Biochemist: We start with an antibody Fv against a T9SS type A sorting domain-containing protein.

The target is: MPDIGADETDIISGIEPVSTTTIPNDYNLYQNYPNPFNPSTTIEFALPAPGFVTLSIFNILGEKVATLVSENLVAGNYKYHWNAKGMTSGVYLYKLEAGNNILVRKMILLR

The starting design is: VH: QVQLVQSGAEVKKPGSSVKVSCKASGYILFVIMSNWVRQAPGQGLEWIGQILPLIYAINYNAKFQGRVTITVDKSTTTAYMELSSLRSEDTAVYFCAGLLFDLEGYDNEYWGQGTTVTVSS VL: DIQMTQSPSSLSASVGDRVTITCKASQDIRNELAWYQQKPGKAPKFLIYYASNRTWGVPDRFSGSGSGTDFTLTISSLQPEDFATYFCQQRKGSPLTFGQGTKLEIK

Backbone model:
């Protein structure tokens, strides 16, 4: 089961939010926050349809340094946390592959 | 300072293709996302597509899907945009733009001078 | 596609004036908005990203604000070199789309 983030309102468990079933209209990859970050950041994306999804992180040399998602996901909005502990300051790229779509953004680690 | 230098103006017949080059100079290339934008005479700006070759990511505006190809030659730091099956409404100035970070944390975006493409019947 | 609508389409102002240009997105783009300046016959010049961050070399008389769907570019004390057309651009989703432009003429 994908981790779609635990930031929904906390009605059900006193700290967990009530989930809504809003289906996105298109594939989107959002800017990470915080950005710049040290050492942790959150990456959000939207899927309009179910399918196999990867979310990977690359350094400026094009080397993959992390994989945050590699699984089948249902349509919906998703939130994933990345902790860049042990990584050097600099620019990193994160790439979402879903449904024959490739979306990429950059983020800045400032240690 | 970073410069993007584009190839010269072109006059084309309908149905032909054009390939515009965009050579980067004077910068350390480790992040360039090569974007392409056009501007028809007296009109606003229209995004064509982008490429990040280091991680094999290419995105096109669906309007141009099937007619546009964006490529990069890393050894010459040159990006290319080829538009096929040209029509009179493709008459425009075509710009390349490159996104660059520096260590001061600013986003910088540098634009080529533009390439005028005229498609005349 | 996310549509960007600028207002006004043109305006005239004098040196020293405070000028405000607005940009409205057809859907929530959070802060994923950039501003550009374009002078006749020239390429666009990148001014502001993330709605409010000036890029290197942009004078502090230029400021951007807003989030969600409503955004503003303000020039606090207009200078002769600020005569240009200004464009906003959303960067939330593909295709990246521009506003239609606002032509600023100096009296």
């Amino acid at each position: 089961m994908p981790d779609i983030g635990a930031d929904e309102t906390d009605i059900i468990s006193g700290i967990e939010p009530v989930s809504t079933t809003t289906i996105p209209n298109d594939y989107n990859l959002y800017q990470n926050y915080p950005n710049p970050f040290n050492p942790s950041t959150t990456i959000e994306f939207a899927l309009p349809a179910p399918g196999f999804v990867t979310l990977s992180i690359f350094n400026i040399l094009g080397e993959k340094v992390a994989t945050l998602v590699s699984e089948n996901l249902v349509a919906g909005n998703y939130k994933y946390h990345w902790n860049a502990k042990g990584m050097t300051s600099g620019v990193y790229l994160y790439k979402l592959e879903a449904g024959n779509n490739i979306l990429v953004r950059k983020m800045i680690l400032l240690r | 300072q970073v410069q993007l230098v584009q190839s010269g103006a072109e006059v084309k017949k309908p149905g032909s293709s054009v390939k515009v080059s965009c050579k980067a100079s004077g910068y350390i290339l480790f992040v360039i996302m090569s974007n392409w934008v056009r501007q028809a005479p007296g009109q606003g700006l229209e995004w064509i597509g982008q490429i990040l070759p280091l991680i094999y990511a290419i995105n096109y505006n669906a309007k141009f899907q099937g007619r546009v190809t964006i490529t990069v030659d890393k050894s010459t730091t040159t990006a290319y945009m080829e538009l096929s099956s040209l029509r009179s409404e493709d008459t425009a100035v075509y710009f390349c733009a490159g996104l660059l970070f520096d260590l001061e944390g600013y986003d910088n975006e540098y634009w080529g001078q533009g390439t005028t493409v005229t498609v005349s019947s | 596609d996310i549509q960007m609508t600028q207002s006004p389409s043109s305006l005239s102002a004098s040196v020293g004036d405070r000028v405000t240009i607005t940009c409205k997105a057809s859907q929530d783009i959070r802060n994923e908005l950039a501003w550009y300046q374009q002078k006749p016959g020239k390429a666009p010049k990148f001014l502001i990203y993330y709605a409010s961050n000036r890029t290197w070399g942009v004078p502090d008389r230029f400021s951007g604000s807003g989030s969600g769907t409503d955004f503003t570019l303000t020039i606090s004390s207009l200078q002769p070199e600020d005569f240009a057309t200004y464009f906003c651009q959303q960067r939330k989703g593909s295709p990246l789309t521009f506003g239609q432009g606002t032509k600023l003429e100096i009296k």

H: and L: mark the antibody's heavy and light chains, each numbered sequentially, and unprefixed residues are the target's. How does it sit?

Structural biologist: It lies across several strands and neighbouring loops. CDR-H2 covers F58, L93 and V104, CDR-H3 meets V91 and K106, and the light chain faces Y30, Q31, E44 and R105. All structures and outcomes here are computed predictions, untested by experiment.

Biochemist: H:F101 rests against V91 and K106, L:E32 bonds to R105 and the Q31 backbone, and L:R91 makes a backbone hydrogen bond to R105. Would predicted binding be better or worse after H:F101W + L:E32W + L:R91Q?

Structural biologist: Worse, the prediction says, with no reliable placement. Two bulky tryptophans may crowd the interface, but no single replacement can be blamed.

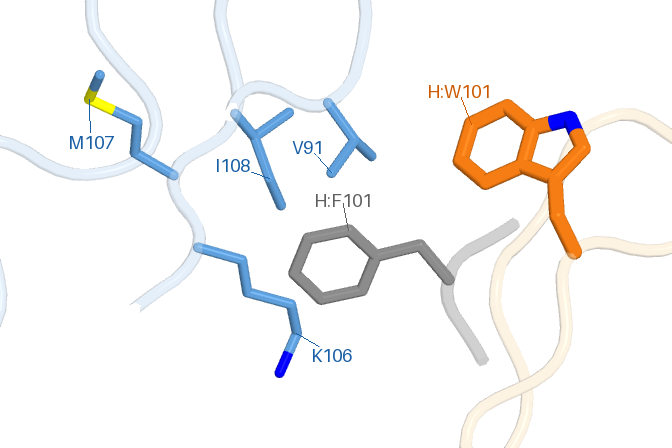
H:F101W overlaid on the earlier pose near V91 and K106, with the old side chain gray, the new orange and target residues blue. Dashes in these pictures mark polar contacts in a single prediction; some don't hold up in repeat predictions, and the text doesn't count them.

Biochemist: In CDR-L3, L:K92 touches Y30 and makes a backbone hydrogen bond to R105, while L:S94 has no consistent partner. Suppose we introduce L:K92Y + L:S94Y?

Structural biologist: Binding is predicted to improve, making this the current lead. The antibody shifts, trading some heavy-chain contacts. L:Y92 keeps the lysine's contacts and adds hydrogen bonds to E44 and the Q31 backbone. L:Y94 lies against R105 and bonds to N28 and the V104 backbone. Tyrosine offers both a packing surface and a hydroxyl, which may suit this partly polar patch.

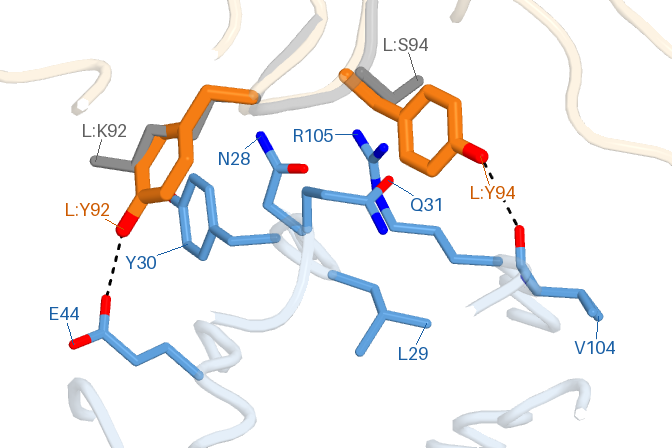
L:K92Y + L:S94Y near N28, Y30, Q31, E44, V104 and R105, with the old binder overlaid on the new pose.

Biochemist: L:N53, in CDR-L2, makes no lasting contact. What's the verdict on L:N53S?

Structural biologist: Indifferent: no real change is predicted. Serine doesn't engage the target either, so we keep asparagine.

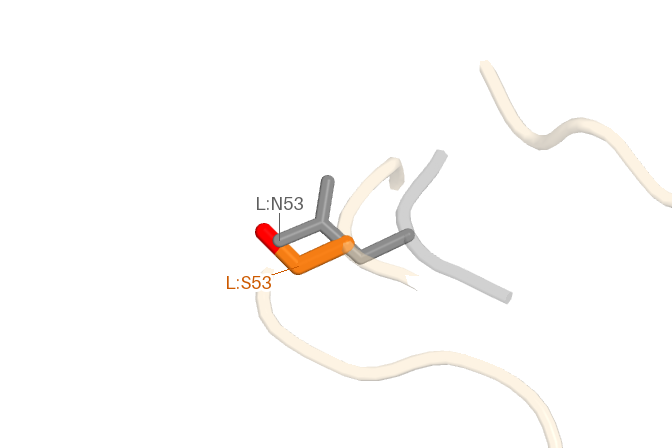
L:N53S, with no target residue near enough to draw.

Biochemist: H:I55, in CDR-H2, sits on F58, L93 and V104. Is H:I55F enhancing, neutral or detrimental?

Structural biologist: Neutral in the prediction, so the lead stays. The ring also reaches K95, but H:N59 and L:Y94 lose their hydrogen bonds to the V104 backbone, perhaps cancelling the gain.

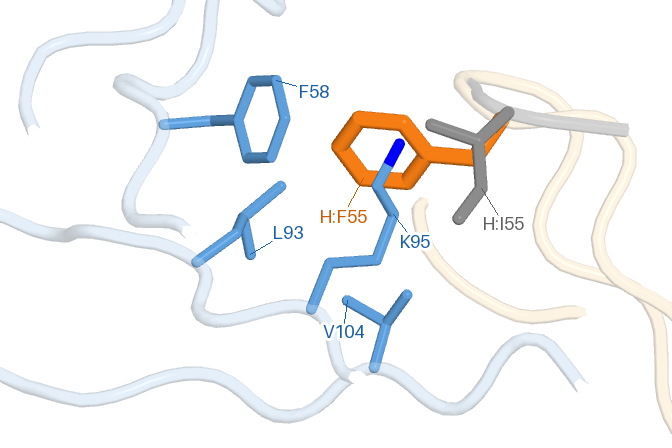
H:I55F among F58, L93, K95 and V104, with the old binder overlaid on the new pose.

Biochemist: L:E32 now leans on Q31, L:Y92 bonds to Q31, E44 and R105, and L:Y94 to N28 and V104. Better or worse after L:E32L + L:Y92F + L:Y94K?

Structural biologist: Far worse in the model, which finds no convincing pose. Both hydroxyls disappear and a positive charge arrives near R105. Either could hurt, as could the leucine.

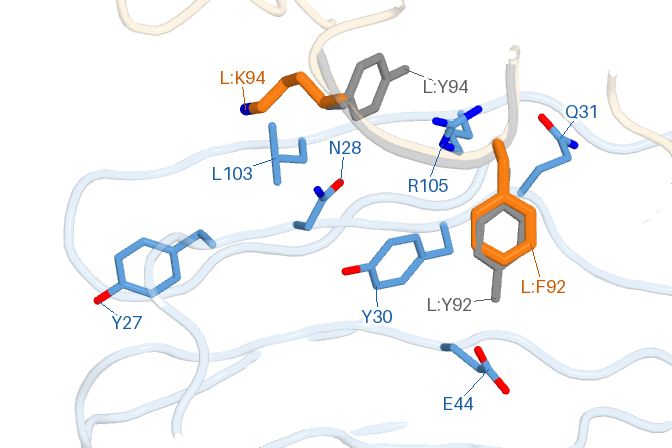
L:Y92F + L:Y94K overlaid on the earlier pose near N28, Y30, E44 and R105.

Biochemist: L:R30, in CDR-L1, forms a salt bridge with E44, and both touches and hydrogen-bonds to Y33. What would happen with L:R30Y?

Structural biologist: Predicted binding improves greatly, giving a new lead. Only the packing on Y33 remains, while H:L54 gains L61 and G62, and H:I55 regains a backbone hydrogen bond to K95. A ring may suit Y33 better than flexible arginine, and exposed salt bridges are often worth little, though the contacts hardly explain so large a gain.

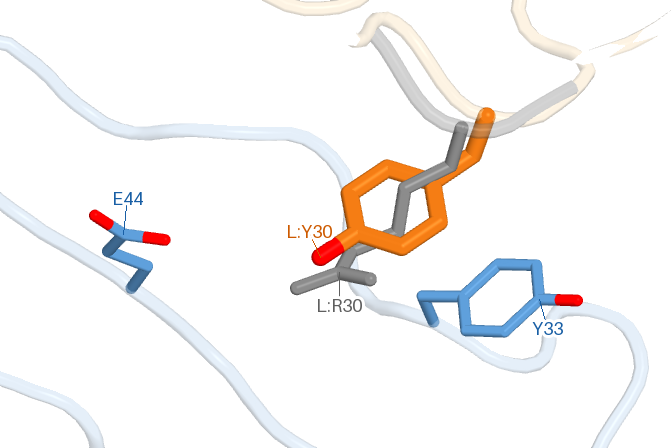
L:R30Y beside Y33 and E44.

Biochemist: L:E32 still lies against Q31. Your verdict on L:E32N?

Structural biologist: Unfavorable: much weaker predicted binding, and no trustworthy pose. Asparagine is shorter and uncharged, but that modest contact with Q31 doesn't account for the loss.

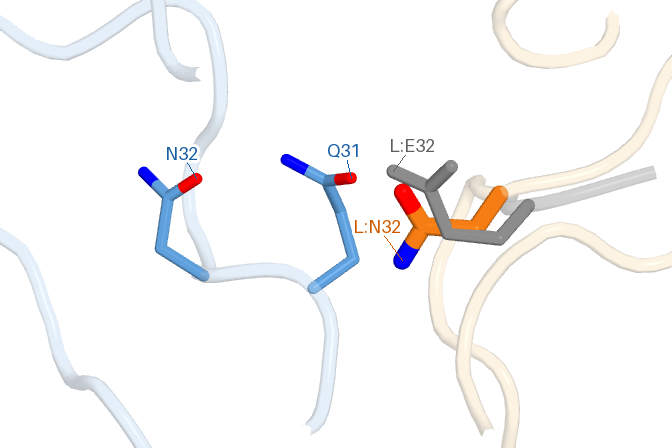
L:E32N near Q31 and N32.

Biochemist: L:Y94 spans N28, V104 and R105. How would you classify L:Y94T?

Structural biologist: Strongly detrimental, as computed, again without a dependable placement. Threonine has a hydroxyl but lacks the ring's reach and surface, which this pose probably relies on.

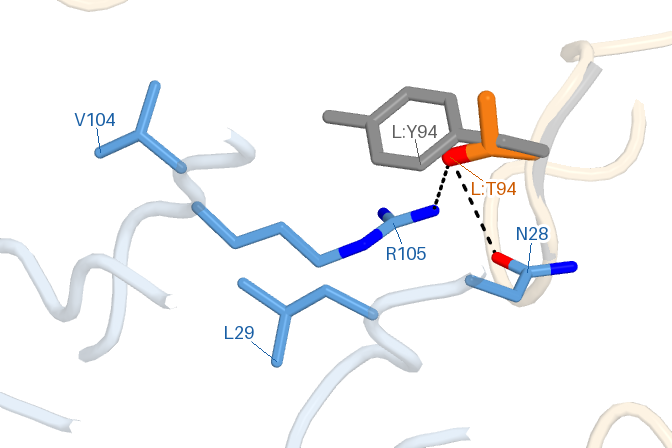
L:Y94T near N28, V104 and R105.

Biochemist: L:Y92 nestles against Y30 and Q31, bonding to E44 and, through its backbone, to Q31 and R105. Better or worse after L:Y92F alone?

Structural biologist: Much worse, the model suggests. The ring's packing and the backbone bonds survive, but the E44 bond goes, along with some heavy-chain packing. Only the hydroxyl is removed, so its bond to that carboxylate probably matters greatly.

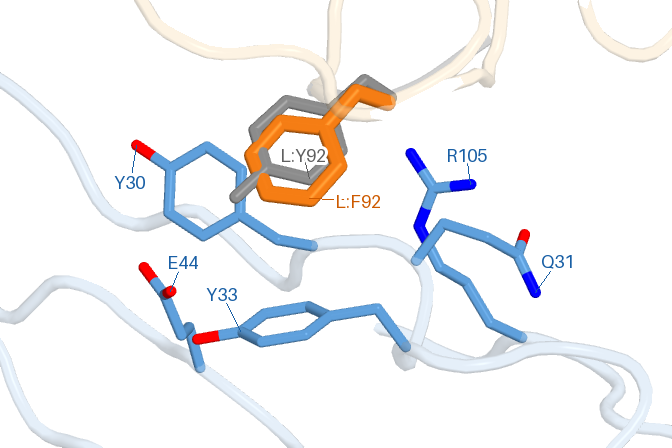
L:Y92F among Y30, Q31, E44 and R105.

Biochemist: In the current lead, H:I55 contacts F58, L93, K95 and V104, with a backbone hydrogen bond to K95. Suppose we make H:I55F here?

Structural biologist: It is predicted to bind better, and it becomes the lead. The K95 bond goes, but the ring covers the same residues plus G62, and L:Y94 settles against N28. The larger ring may fill this mostly hydrophobic patch better. The same replacement was neutral before L:R30Y, so its value seems to depend on context.

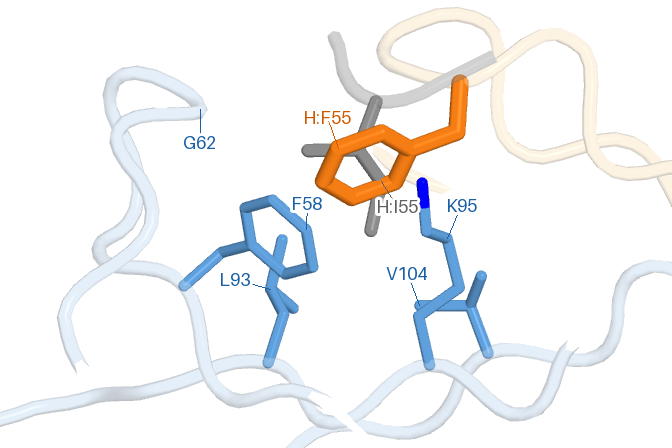
H:I55F among F58, G62, L93, K95 and V104.

Biochemist: L:Y92 retains its packing on Y30 and its bonds to Q31, E44 and R105. What's the verdict on L:Y92L?

Structural biologist: Unfavorable: far weaker binding is expected. Leucine touches N28 and Y30 but makes none of those hydrogen bonds, and the antibody shifts. New light-chain contacts elsewhere don't compensate. As with phenylalanine, hydrophobic bulk alone seems insufficient.

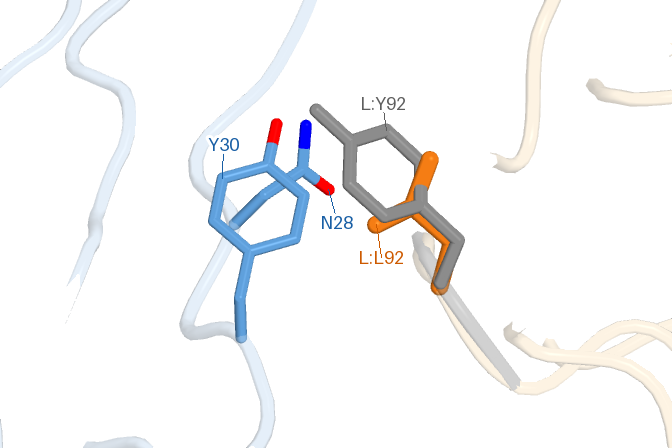
L:Y92L near N28 and Y30, with the old binder overlaid on the new pose.

Biochemist: H:L52 rests on V104, H:I58 grazes I102, and L:R91 has its backbone bond to R105. How would you classify H:L52V + H:I58V + L:R91D?

Structural biologist: Enhancing, by prediction, and all three carry forward. The valines keep the same partners, while L:D91 keeps the backbone bond and adds a salt bridge to R105. Turning like charges into opposite ones is a plausible reason, though no variant isolates it.

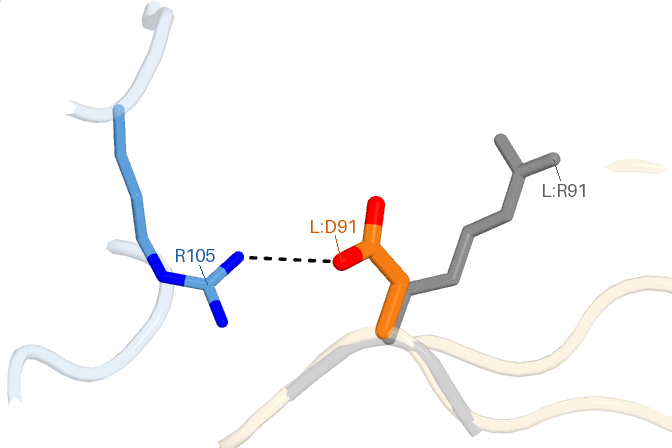
L:R91D beside R105.

Biochemist: H:Q50 only brushes V104, and L:E32 touches Q31. Better or worse after H:Q50W + L:E32Y?

Structural biologist: Neither, predicted binding is similar, so the lead stands. Tryptophan covers L103 and V104. Tyrosine contacts Q31, Y33 and N35 and bonds to the N32 and N35 backbones. Why these extra contacts bring no gain is unclear, but L:32 apparently needn't be acidic in this combination.

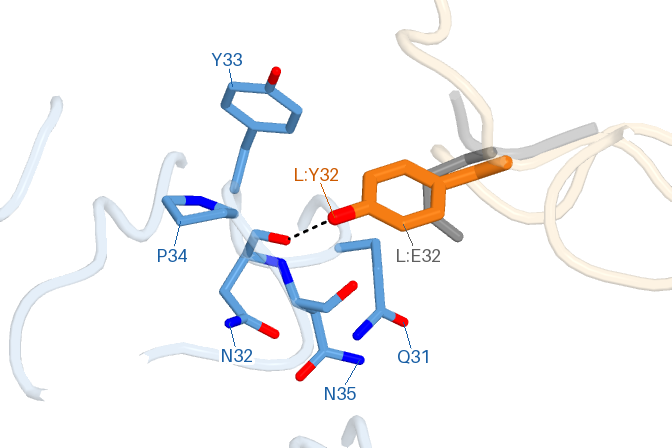
L:E32Y alongside Q31, N32, Y33 and N35.

Biochemist: H:L99, in CDR-H3, lies against K106. Suppose we introduce H:L99N?

Structural biologist: Little change in binding is expected, and leucine stays. Asparagine scarcely reaches K106, but H:I32 picks up that contact, perhaps compensating.

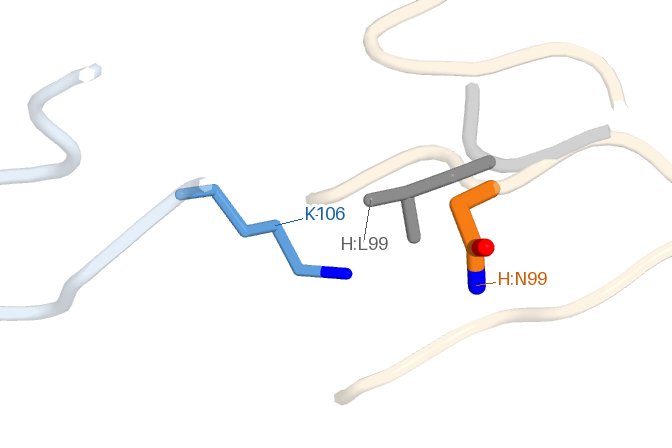
H:L99N beside K106.

Biochemist: H:L54, in CDR-H2, touches G62. Your verdict on H:L54K?

Structural biologist: Indifferent: predicted binding is about the same, and we keep leucine. Lysine contacts L61 instead, while H:F101 loses V91. Its long chain may pack against this loop while leaving the charge in water.

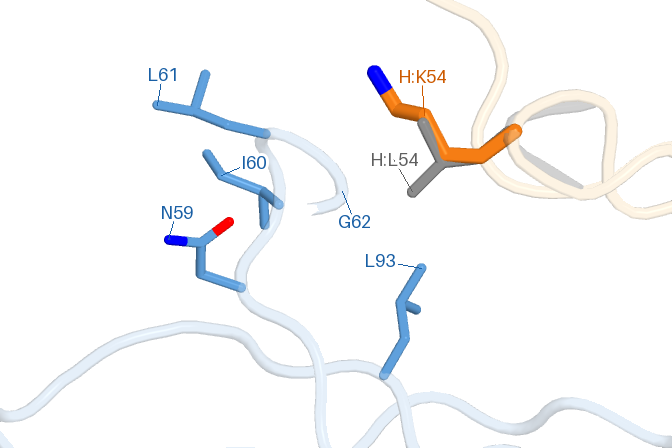
H:L54K near I60, L61 and G62.

Biochemist: Which design is best overall?

Structural biologist: The one carrying H:L52V + H:I55F + H:I58V + L:R30Y + L:R91D + L:K92Y + L:S94Y. It is predicted to bind far better than the start, with a confidently modelled interface.

Its sequence is: VH: QVQLVQSGAEVKKPGSSVKVSCKASGYILFVIMSNWVRQAPGQGLEWIGQIVPLFYAVNYNAKFQGRVTITVDKSTTTAYMELSSLRSEDTAVYFCAGLLFDLEGYDNEYWGQGTTVTVSS VL: DIQMTQSPSSLSASVGDRVTITCKASQDIYNELAWYQQKPGKAPKFLIYYASNRTWGVPDRFSGSGSGTDFTLTISSLQPEDFATYFCQQDYGYPLTFGQGTKLEIK

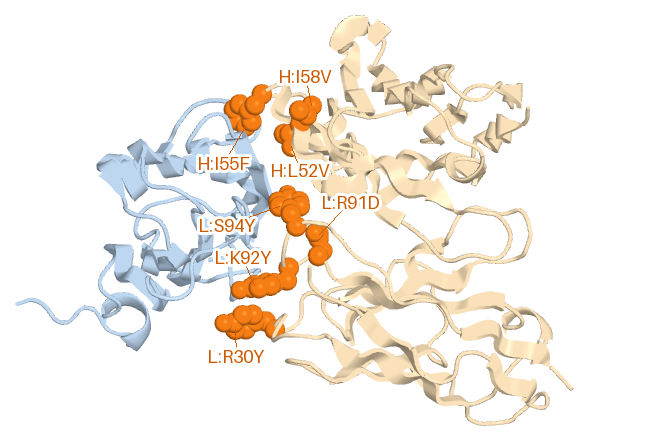
The final complex, with the target pale blue, the binder pale orange and side chains differing from the start as orange spheres.

Biochemist: So what does this target want?

Structural biologist: The predictions favor tyrosines at L:92, with its hydroxyl on E44, at L:94, spanning N28, V104 and R105, and at L:30, against Y33. They favor hydrophobic cover over F58, L93 and V104, with phenylalanine at H:55 once L:Y30 is present. The best design also pairs acids with the basic strand, L:D91 with R105 and H:D107 with K106, although neither bridge is examined alone.

L:53, H:54 and H:99 tolerate the replacements tried, without gain. The predictions argue against phenylalanine or leucine at L:92, threonine at L:94 and asparagine at L:32, and against assuming that extra contacts mean stronger binding.